The target is a DUF3168 domain-containing protein from Methanosarcinaceae, possibly just one domain of it.

Target sequence: MTSVHGALRNLLLQDSSVADLISDRIYPLRLPLDCQMPAISIHKISNPIDHVTGFATPRYQFSCWSGTYAQVQQLSDAVIECLNRYKGVADGNPIKQIAYLDSHDAIEDGSGIFHIPIDFKIIHMR

Starting antibody Fv: VH: DVQLQESGPSLVKPSQTLSLTCSVTGDSVTRRAWSWIRKFPGNRLEYMGFVLSSGKTEYNPSLKSRISITRDTSKNQYYLDLNSVTTEDTATYYCANAGGYYWGQGTLVTVSA VL: DIVLTQSPATLSVTPGNSVSLSCRASQSVRNYVHWYQQKSHESPRLLIKYSSTLQSGIPSRFSGSGSGTDFTLSINSVETEDFGMYFCQQGNQFPYTFGGGTKLEIK

This is the structural model for those sequences.
Amino acid sequence: MTSVHGALRNLLLQDSSVADLISDRIYPLRLPLDCQMPAISIHKISNPIDHVTGFATPRYQFSCWSGTYAQVQQLSDAVIECLNRYKGVADGNPIKQIAYLDSHDAIEDGSGIFHIPIDFKIIHMR
Amino acid sequence: DVQLQESGPSLVKPSQTLSLTCSVTGDSVTRRAWSWIRKFPGNRLEYMGFVLSSGKTEYNPSLKSRISITRDTSKNQYYLDLNSVTTEDTATYYCANAGGYYWGQGTLVTVSA
Amino acid sequence: DIVLTQSPATLSVTPGNSVSLSCRASQSVRNYVHWYQQKSHESPRLLIKYSSTLQSGIPSRFSGSGSGTDFTLSINSVETEDFGMYFCQQGNQFPYTFGGGTKLEIK
């Protein structure tokens, strides 16, 4: 059974609109030096667990990056359409729901690279 | 401007391997996911699969592991190999980016004795 | 595999009139239906993504609607350049699949 992180990565890579923009440029935490754009970085913000039901509800951030605002918006829209309200078994992980929480626009200081961090809550059995 | 062009043989004998090349200009083969799609006589389209910059692939299960999609980053090309062809593989073969924005002109491949 | 059924198979129309083309999925594909136009001796041309998002460079007389299982491509005031084949495609579940097409022809 792959991790929830690995399962989320694979969901994105199997979506033709996401894969068309980033290929497999999905990285944990931060992008590599001189990373080709556009790209996604993923990190887990929190992982609360309900000890009575056994459900975990980790919060993940999917950061979309691009050198143009139009492309970063296109990517963020594709990520939201791919993940929001997903329900199913992803790489052996039964996921009850992926729920969009929030996003906002940002520009990285000094570089002018556009950034849209997107937060999702993943509801799954441990 | 992104442009794709298919090349390869137009005639292949049954049981042989069909091999096609897609040449990409105006974009890097590592920047997007790249796909092969074919159109059979009678206007039926089939999505065959795609390849990512790492070389990881997704293949249509209907092709029963006969399919291989690879790429060469130094030549900015990606490839289709379809093994053990039959006359049912006669089709026009298209390369396209996975999002479907850019397509090659298509190449007709006929499988016959 | 998810089956997409397009109807009608052929649609004859006088230029200037409006038409609607139907695509029905065998199970829910959310809004993951994309529409392509293919004219004789040409490659497919993407018109609509995600059921309703008109692609850059496509005339505004084209529009799309639907979610779940039932989808429609509409052409308001058909022009002579619009005649050809139209295909829907689902991107919800791999393998991605296409409908059988609707031929739009001059009446």

All structures and binding changes described here come from computational prediction, and none has been observed experimentally.

The first design combines H:A33Y in CDR-H1 with H:Y101F in CDR-H3 (H: and L: mark the antibody's heavy and light chains, each numbered sequentially). The starting antibody has no reliable placement on the target, so neither old residue has known contacts. The pair is predicted to impair binding. The placement stays uncertain, leaving no structural explanation, and both swaps are dropped.

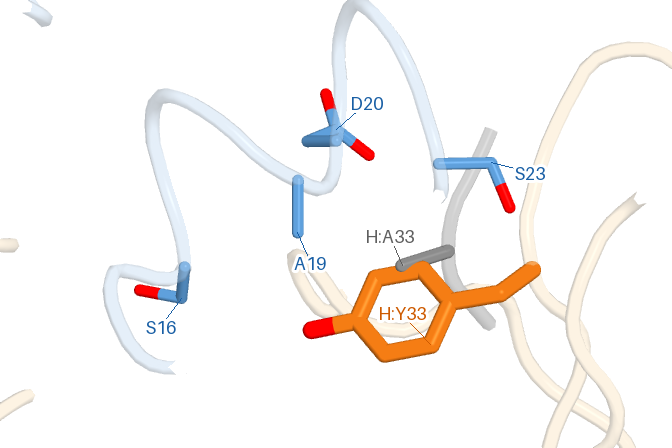
H:A33Y near the target's Ser16, Ala19, Asp20 and Ser23, with the old side chain in gray, the new one in orange and the target's residues in blue. Dashes in these pictures mark polar contacts in a single prediction; a bond that most other predictions lack is treated as absent in the text.

The next design tests H:A33Y alone, again with no contacts to assign to the alanine. It underperforms the starting antibody in silico. The tyrosine is thus unfavorable even without the CDR-H3 swap. Its bulk may be hard to accommodate, but without a trustworthy model of the complex that is a guess.

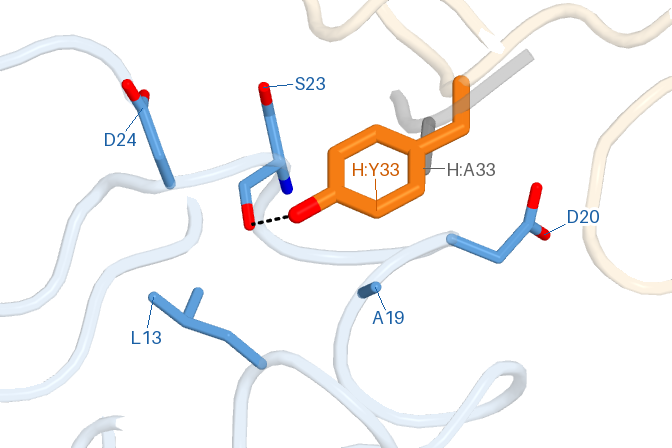
H:A33Y with the target's Leu13, Ala19, Asp20, Ser23 and Asp24.

H:S53Q lengthens a polar side chain in CDR-H2, where the serine's partners are likewise unknown. The swap is expected to reduce affinity. The antibody still finds no well-defined position, and the starting sequence remains the best design so far.

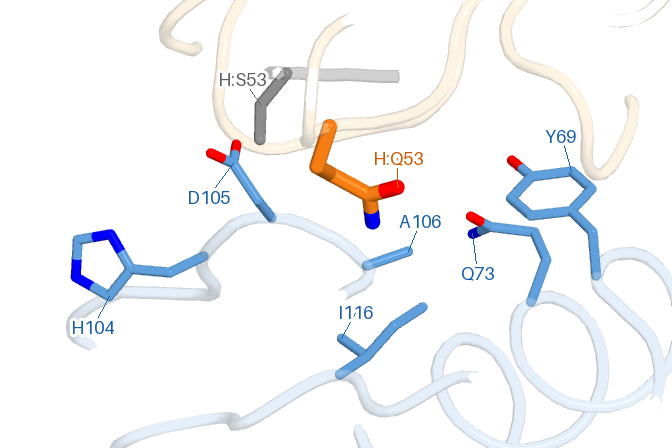
H:S53Q, with the old binder overlaid on the new pose, near the target's Tyr69, Gln73, His104 and Asp105.

H:L52F trades the neighboring leucine, also without established contacts, for an aromatic ring. The modelled interaction gets much stronger. A well-defined complex appears, in which H:Phe52 rests against the target's Leu13, Ser23 and Asp24. A broad, rigid ring probably covers this patch better than a branched leucine, and it may anchor the surrounding loops. The swap is carried forward in the new best design so far.

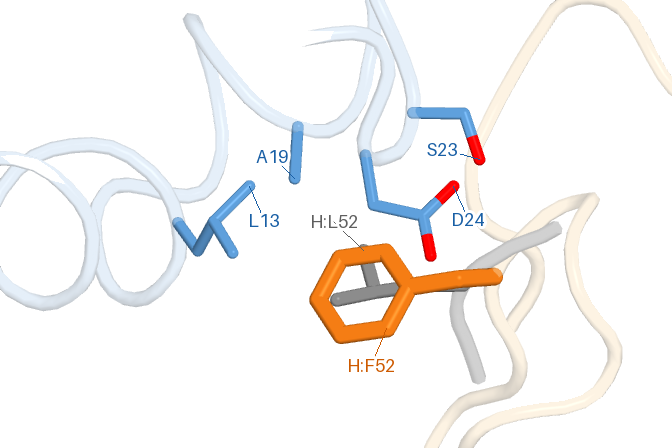
H:L52F with the target's Leu13, Ala19, Ser23 and Asp24.

H:R32H changes a CDR-H1 arginine that lies against the target's Asp20 and forms a salt bridge with it. This is predicted to destabilize the complex greatly. The histidine hydrogen-bonds to the backbone of Asp20, but the salt bridge is gone. H:Ala33 also loses its packing and backbone hydrogen bond with the target's Ala19, and H:Glu58 its bond to the target's Gln14. New packing by H:Tyr101 on the target's Asp20 and by L:Tyr96 on its Ser16 does not compensate. Histidine is shorter and mostly uncharged, so it is probably a poor partner for this carboxylate. The arginine stays.

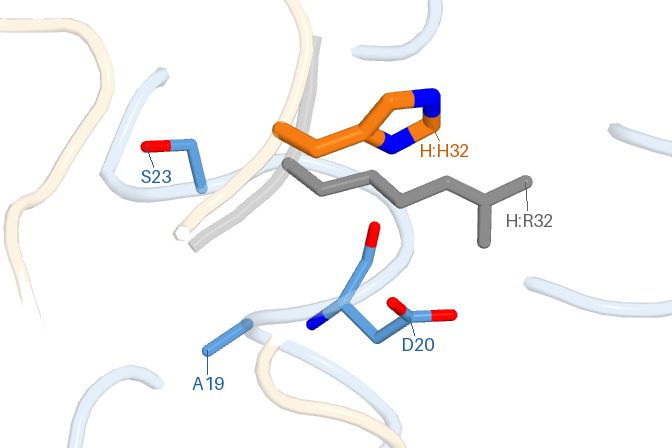
H:R32H with the target's Ala19, Asp20 and Ser23.

Next comes H:T30L + H:S54R + H:A98Y + L:Y32E. H:Thr30 hydrogen-bonds to the target's Gln36 and, through its backbone, to Arg25, while H:Ser54 bonds to the target's Asp24. H:Ala98 sits against the target's Asp20 and offers it a backbone hydrogen bond, and L:Tyr32 both touches and bonds to the target's Asp15. The design underperforms badly in silico, and the complex can no longer be placed reliably. Tyrosine may crowd Asp20, and glutamate may repel Asp15, but no single swap can be blamed. None is kept.

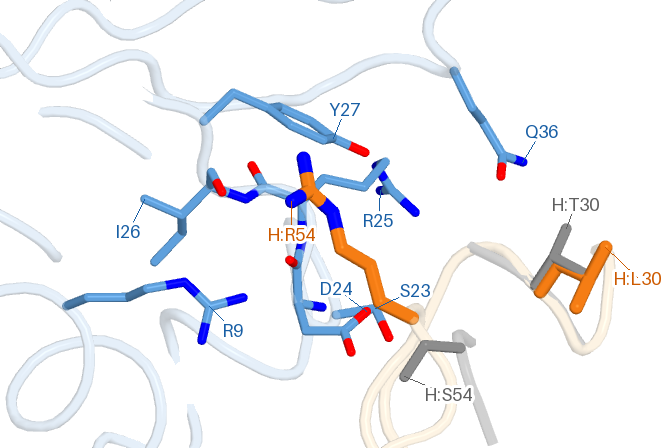
H:S54R and H:T30L, with the variant overlaid on the earlier pose, near the target's Arg9, Asp24, Arg25 and Gln36.

In H:R32N + H:Y101R, the arginine paired with the target's Asp20 becomes a neutral amide, and a tyrosine that only grazes the target's Ser17 and Asp20 becomes arginine. A large reduction in affinity is expected. Again there is no dependable binding position. The effects cannot be separated, but an arginine in CDR-H3 apparently does not replace the one in CDR-H1, and the pair is discarded.

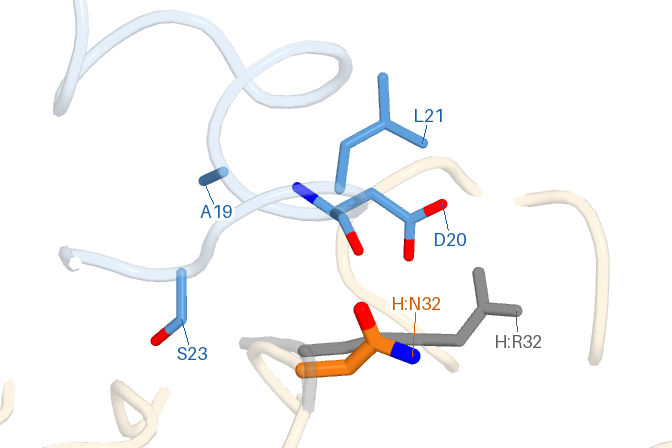
H:R32N with the target's Ala19, Asp20, Leu21 and Ser23.

The following design is H:T30A + H:R31S + H:R32H + L:Y32M. H:Thr30 and H:Arg31 both use their backbones to bond to the target's Arg25, and the threonine also reaches Gln36. H:Arg32 holds the target's Asp20, and L:Tyr32 its Asp15. The modelled interaction gets weaker. H:Ser31 keeps the Arg25 bond and takes over the one to Gln36, but H:Ala30 and L:Met32 make only glancing contact. As before, H:His32 bonds to the backbone of Asp20, H:Ala33 loses its bond to the target's Ala19, and L:Tyr96 meets the target's Ser16. The missing salt bridge is a likely contributor, though the contacts do not show why the loss is milder than with H:R32H alone. These swaps are set aside.

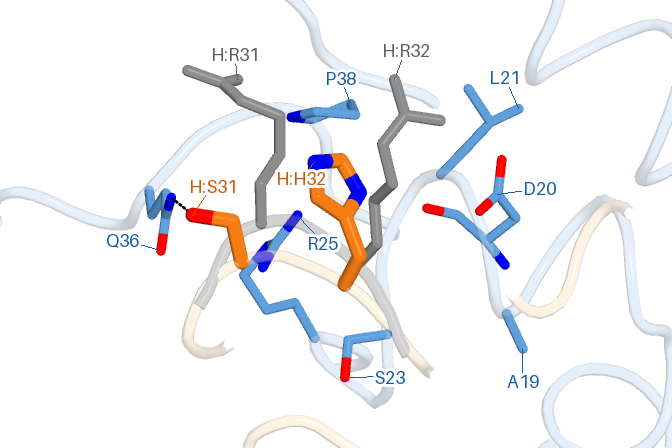
H:R31S and H:R32H with the target's Ala19, Asp20, Ser23, Arg25 and Gln36.

H:S54A removes the hydroxyl from the CDR-H2 serine that hydrogen-bonds to the target's Asp24. The swap is predicted to impair binding severely. Alanine hardly reaches the aspartate and has no side-chain donor for it. Since nothing else is swapped, this hydrogen bond is the likely source of the difference, and the serine is retained.

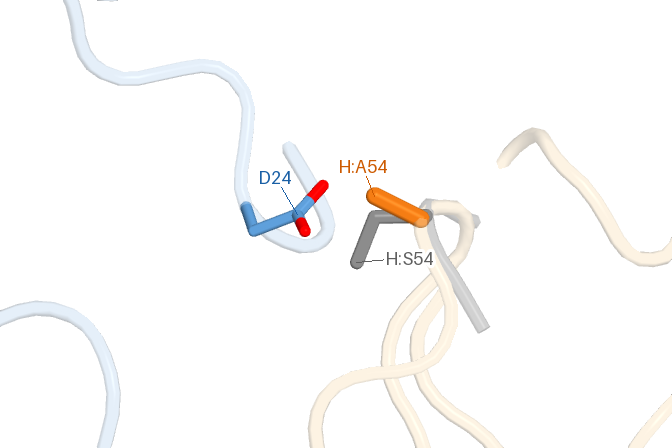
H:S54A beside the target's Asp24.

H:R31D reverses the charge of a residue whose backbone bonds to the target's Arg25. Predicted binding is essentially unchanged. The aspartate preserves that bond and adds one to the target's Gln36. Arginine, serine and aspartate all support the backbone contact, which suggests that the side chain matters little here. The best design so far still carries only H:L52F.

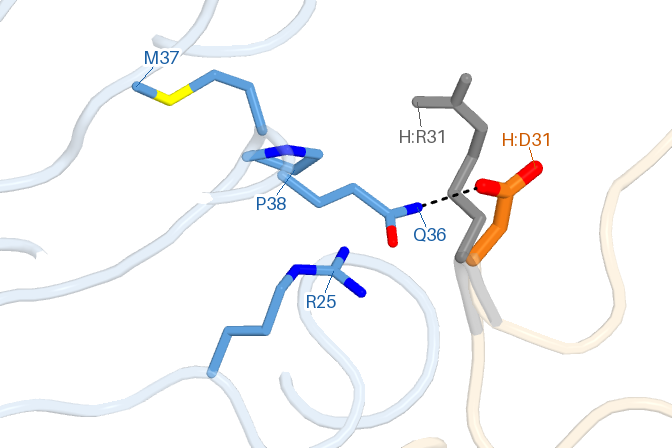
H:R31D with the target's Arg25, Gln36, Met37 and Pro38.

L:Y50Q + L:Y96F alters the light chain alone. L:Tyr50, in CDR-L2, bonds to the target's Asp15 and Ser17 and leans on the latter, while L:Tyr96, in CDR-L3, bonds to the backbone of the target's Gln14. Together the swaps are expected to enhance affinity. L:Gln50 merely brushes the target's Ser17 and Glu81, L:Phe96 settles against its Ser16, and L:Tyr32 gains packing and a hydrogen bond at the backbone of Glu81. Meanwhile H:Ser53 loses bonds to the target's Ser23 and Asp24, and L:Lys49 its bond to Ser17. Better packing may outweigh the lost polar contacts, but the contacts give no clear explanation and neither swap is isolated. Both are carried forward.

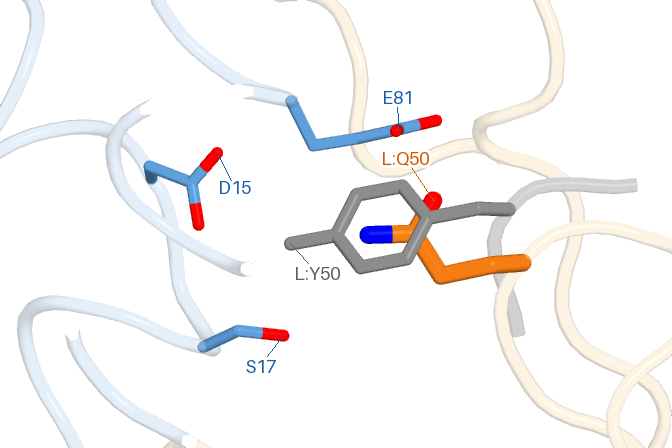
L:Y50Q with the target's Asp15, Ser17 and Glu81.

On that background comes H:E58L + H:G99S + L:Y32L + L:Q50Y. H:Glu58 bonds to the target's Gln14, and the backbone of H:Gly99 to its Asp20. L:Tyr32 touches the target's Asp15 and Glu81, bonding to Asp15 and to the backbone of Glu81 and Cys82, whereas L:Gln50 makes little contact. The combination is predicted to stabilize the complex.

H:Leu58 now packs against Gln14, and H:Ser99 keeps the backbone bond to Asp20 while adding packing and a side-chain bond. L:Leu32 only skims the surface, but the restored L:Tyr50 bonds to the target's Asp15 and Ser17 and spreads over Ser17, Ala78 and Glu81. L:Arg30 gains a bond to the backbone of the target's Asn84 and lies along Arg85 and Tyr86, while H:Thr30 lets go of Gln36. The extra donor at Asp20 and the wider light-chain footprint plausibly help, although the credit belongs to the set. This becomes the best design so far.

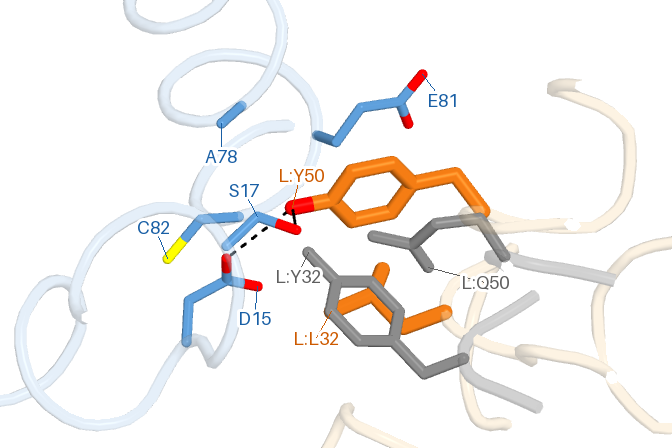
L:Y32L and L:Q50Y with the target's Asp15, Ser17, Ala78, Glu81 and Cys82.

H:L58E + H:S99K returns glutamate to the position resting on the target's Gln14 and puts lysine in place of the serine bonded to its Asp20. The modelled interaction becomes far weaker, and the binding position is uncertain once more. Glutamate was compatible with a defined complex earlier, so suspicion falls on the lysine, though it is not tested alone. Despite its complementary charge, it may be too long for a site that accepts glycine and serine. Neither swap is kept.

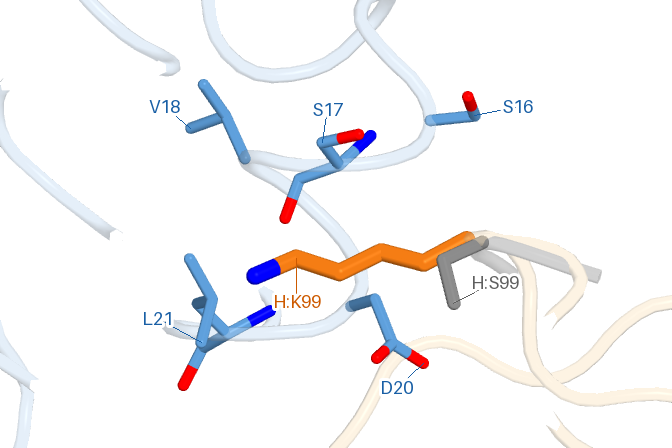
H:S99K, with the variant overlaid on the earlier pose, near the target's Ser16, Ser17, Asp20 and Leu21.

L:R30H replaces the CDR-L1 arginine that bonds to the backbone of the target's Cys82 and Asn84 and lies along Arg85 and Tyr86. The design falls far behind in silico. Histidine retains only a slight contact with Arg85. It probably lacks both the reach and the spread of hydrogen-bond donors that let arginine engage these backbone carbonyls, so the swap is rejected.

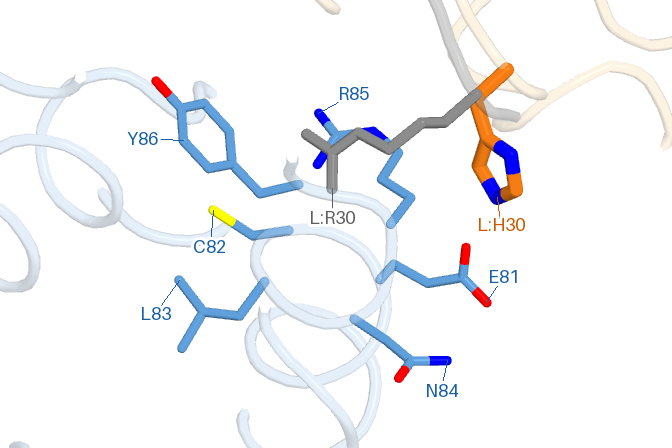
L:R30H with the target's residues Glu81 through Tyr86.

The best design overall carries H:L52F + H:E58L + H:G99S + L:Y32L + L:Y96F, with L:Tyr50 back as it began. It is predicted to bind far more strongly than the starting antibody, through a confidently modelled interface.

Final sequence: VH: DVQLQESGPSLVKPSQTLSLTCSVTGDSVTRRAWSWIRKFPGNRLEYMGFVFSSGKTLYNPSLKSRISITRDTSKNQYYLDLNSVTTEDTATYYCANASGYYWGQGTLVTVSA VL: DIVLTQSPATLSVTPGNSVSLSCRASQSVRNLVHWYQQKSHESPRLLIKYSSTLQSGIPSRFSGSGSGTDFTLSINSVETEDFGMYFCQQGNQFPFTFGGGTKLEIK

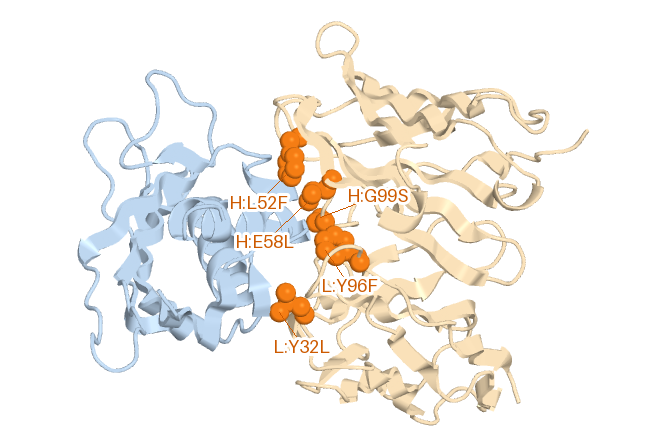
The whole final complex, with the target in pale blue, the binder in pale orange and the side chains that differ from the start as orange spheres.

For this target, the predictions favor an aromatic ring at H:52 over the target's Leu13, Ser23 and Asp24, with a serine hydroxyl at H:54 for Asp24. The target's Asp20 is the hub, held by the salt bridge from H:Arg32 and by hydrogen bonds from H:Asn97, the H:Ala98 backbone and H:Ser99. Beside it, a small H:Ala33 fits against the target's Ala19. On the light chain, the predictions favor a long arginine at L:30 for the backbone at the target's Cys82 and Asn84. With support only from combined swaps, they also favor L:Tyr50 at the target's Asp15 and Ser17, and nonpolar H:Leu58 and L:Phe96 around its Gln14 and Ser16.

H:31 appears tolerant, because it works through its backbone. The changes to avoid are shortening H:Arg32 or L:Arg30, removing the H:Ser54 hydroxyl and, less certainly, putting large side chains at H:33, H:53, H:98 or H:99.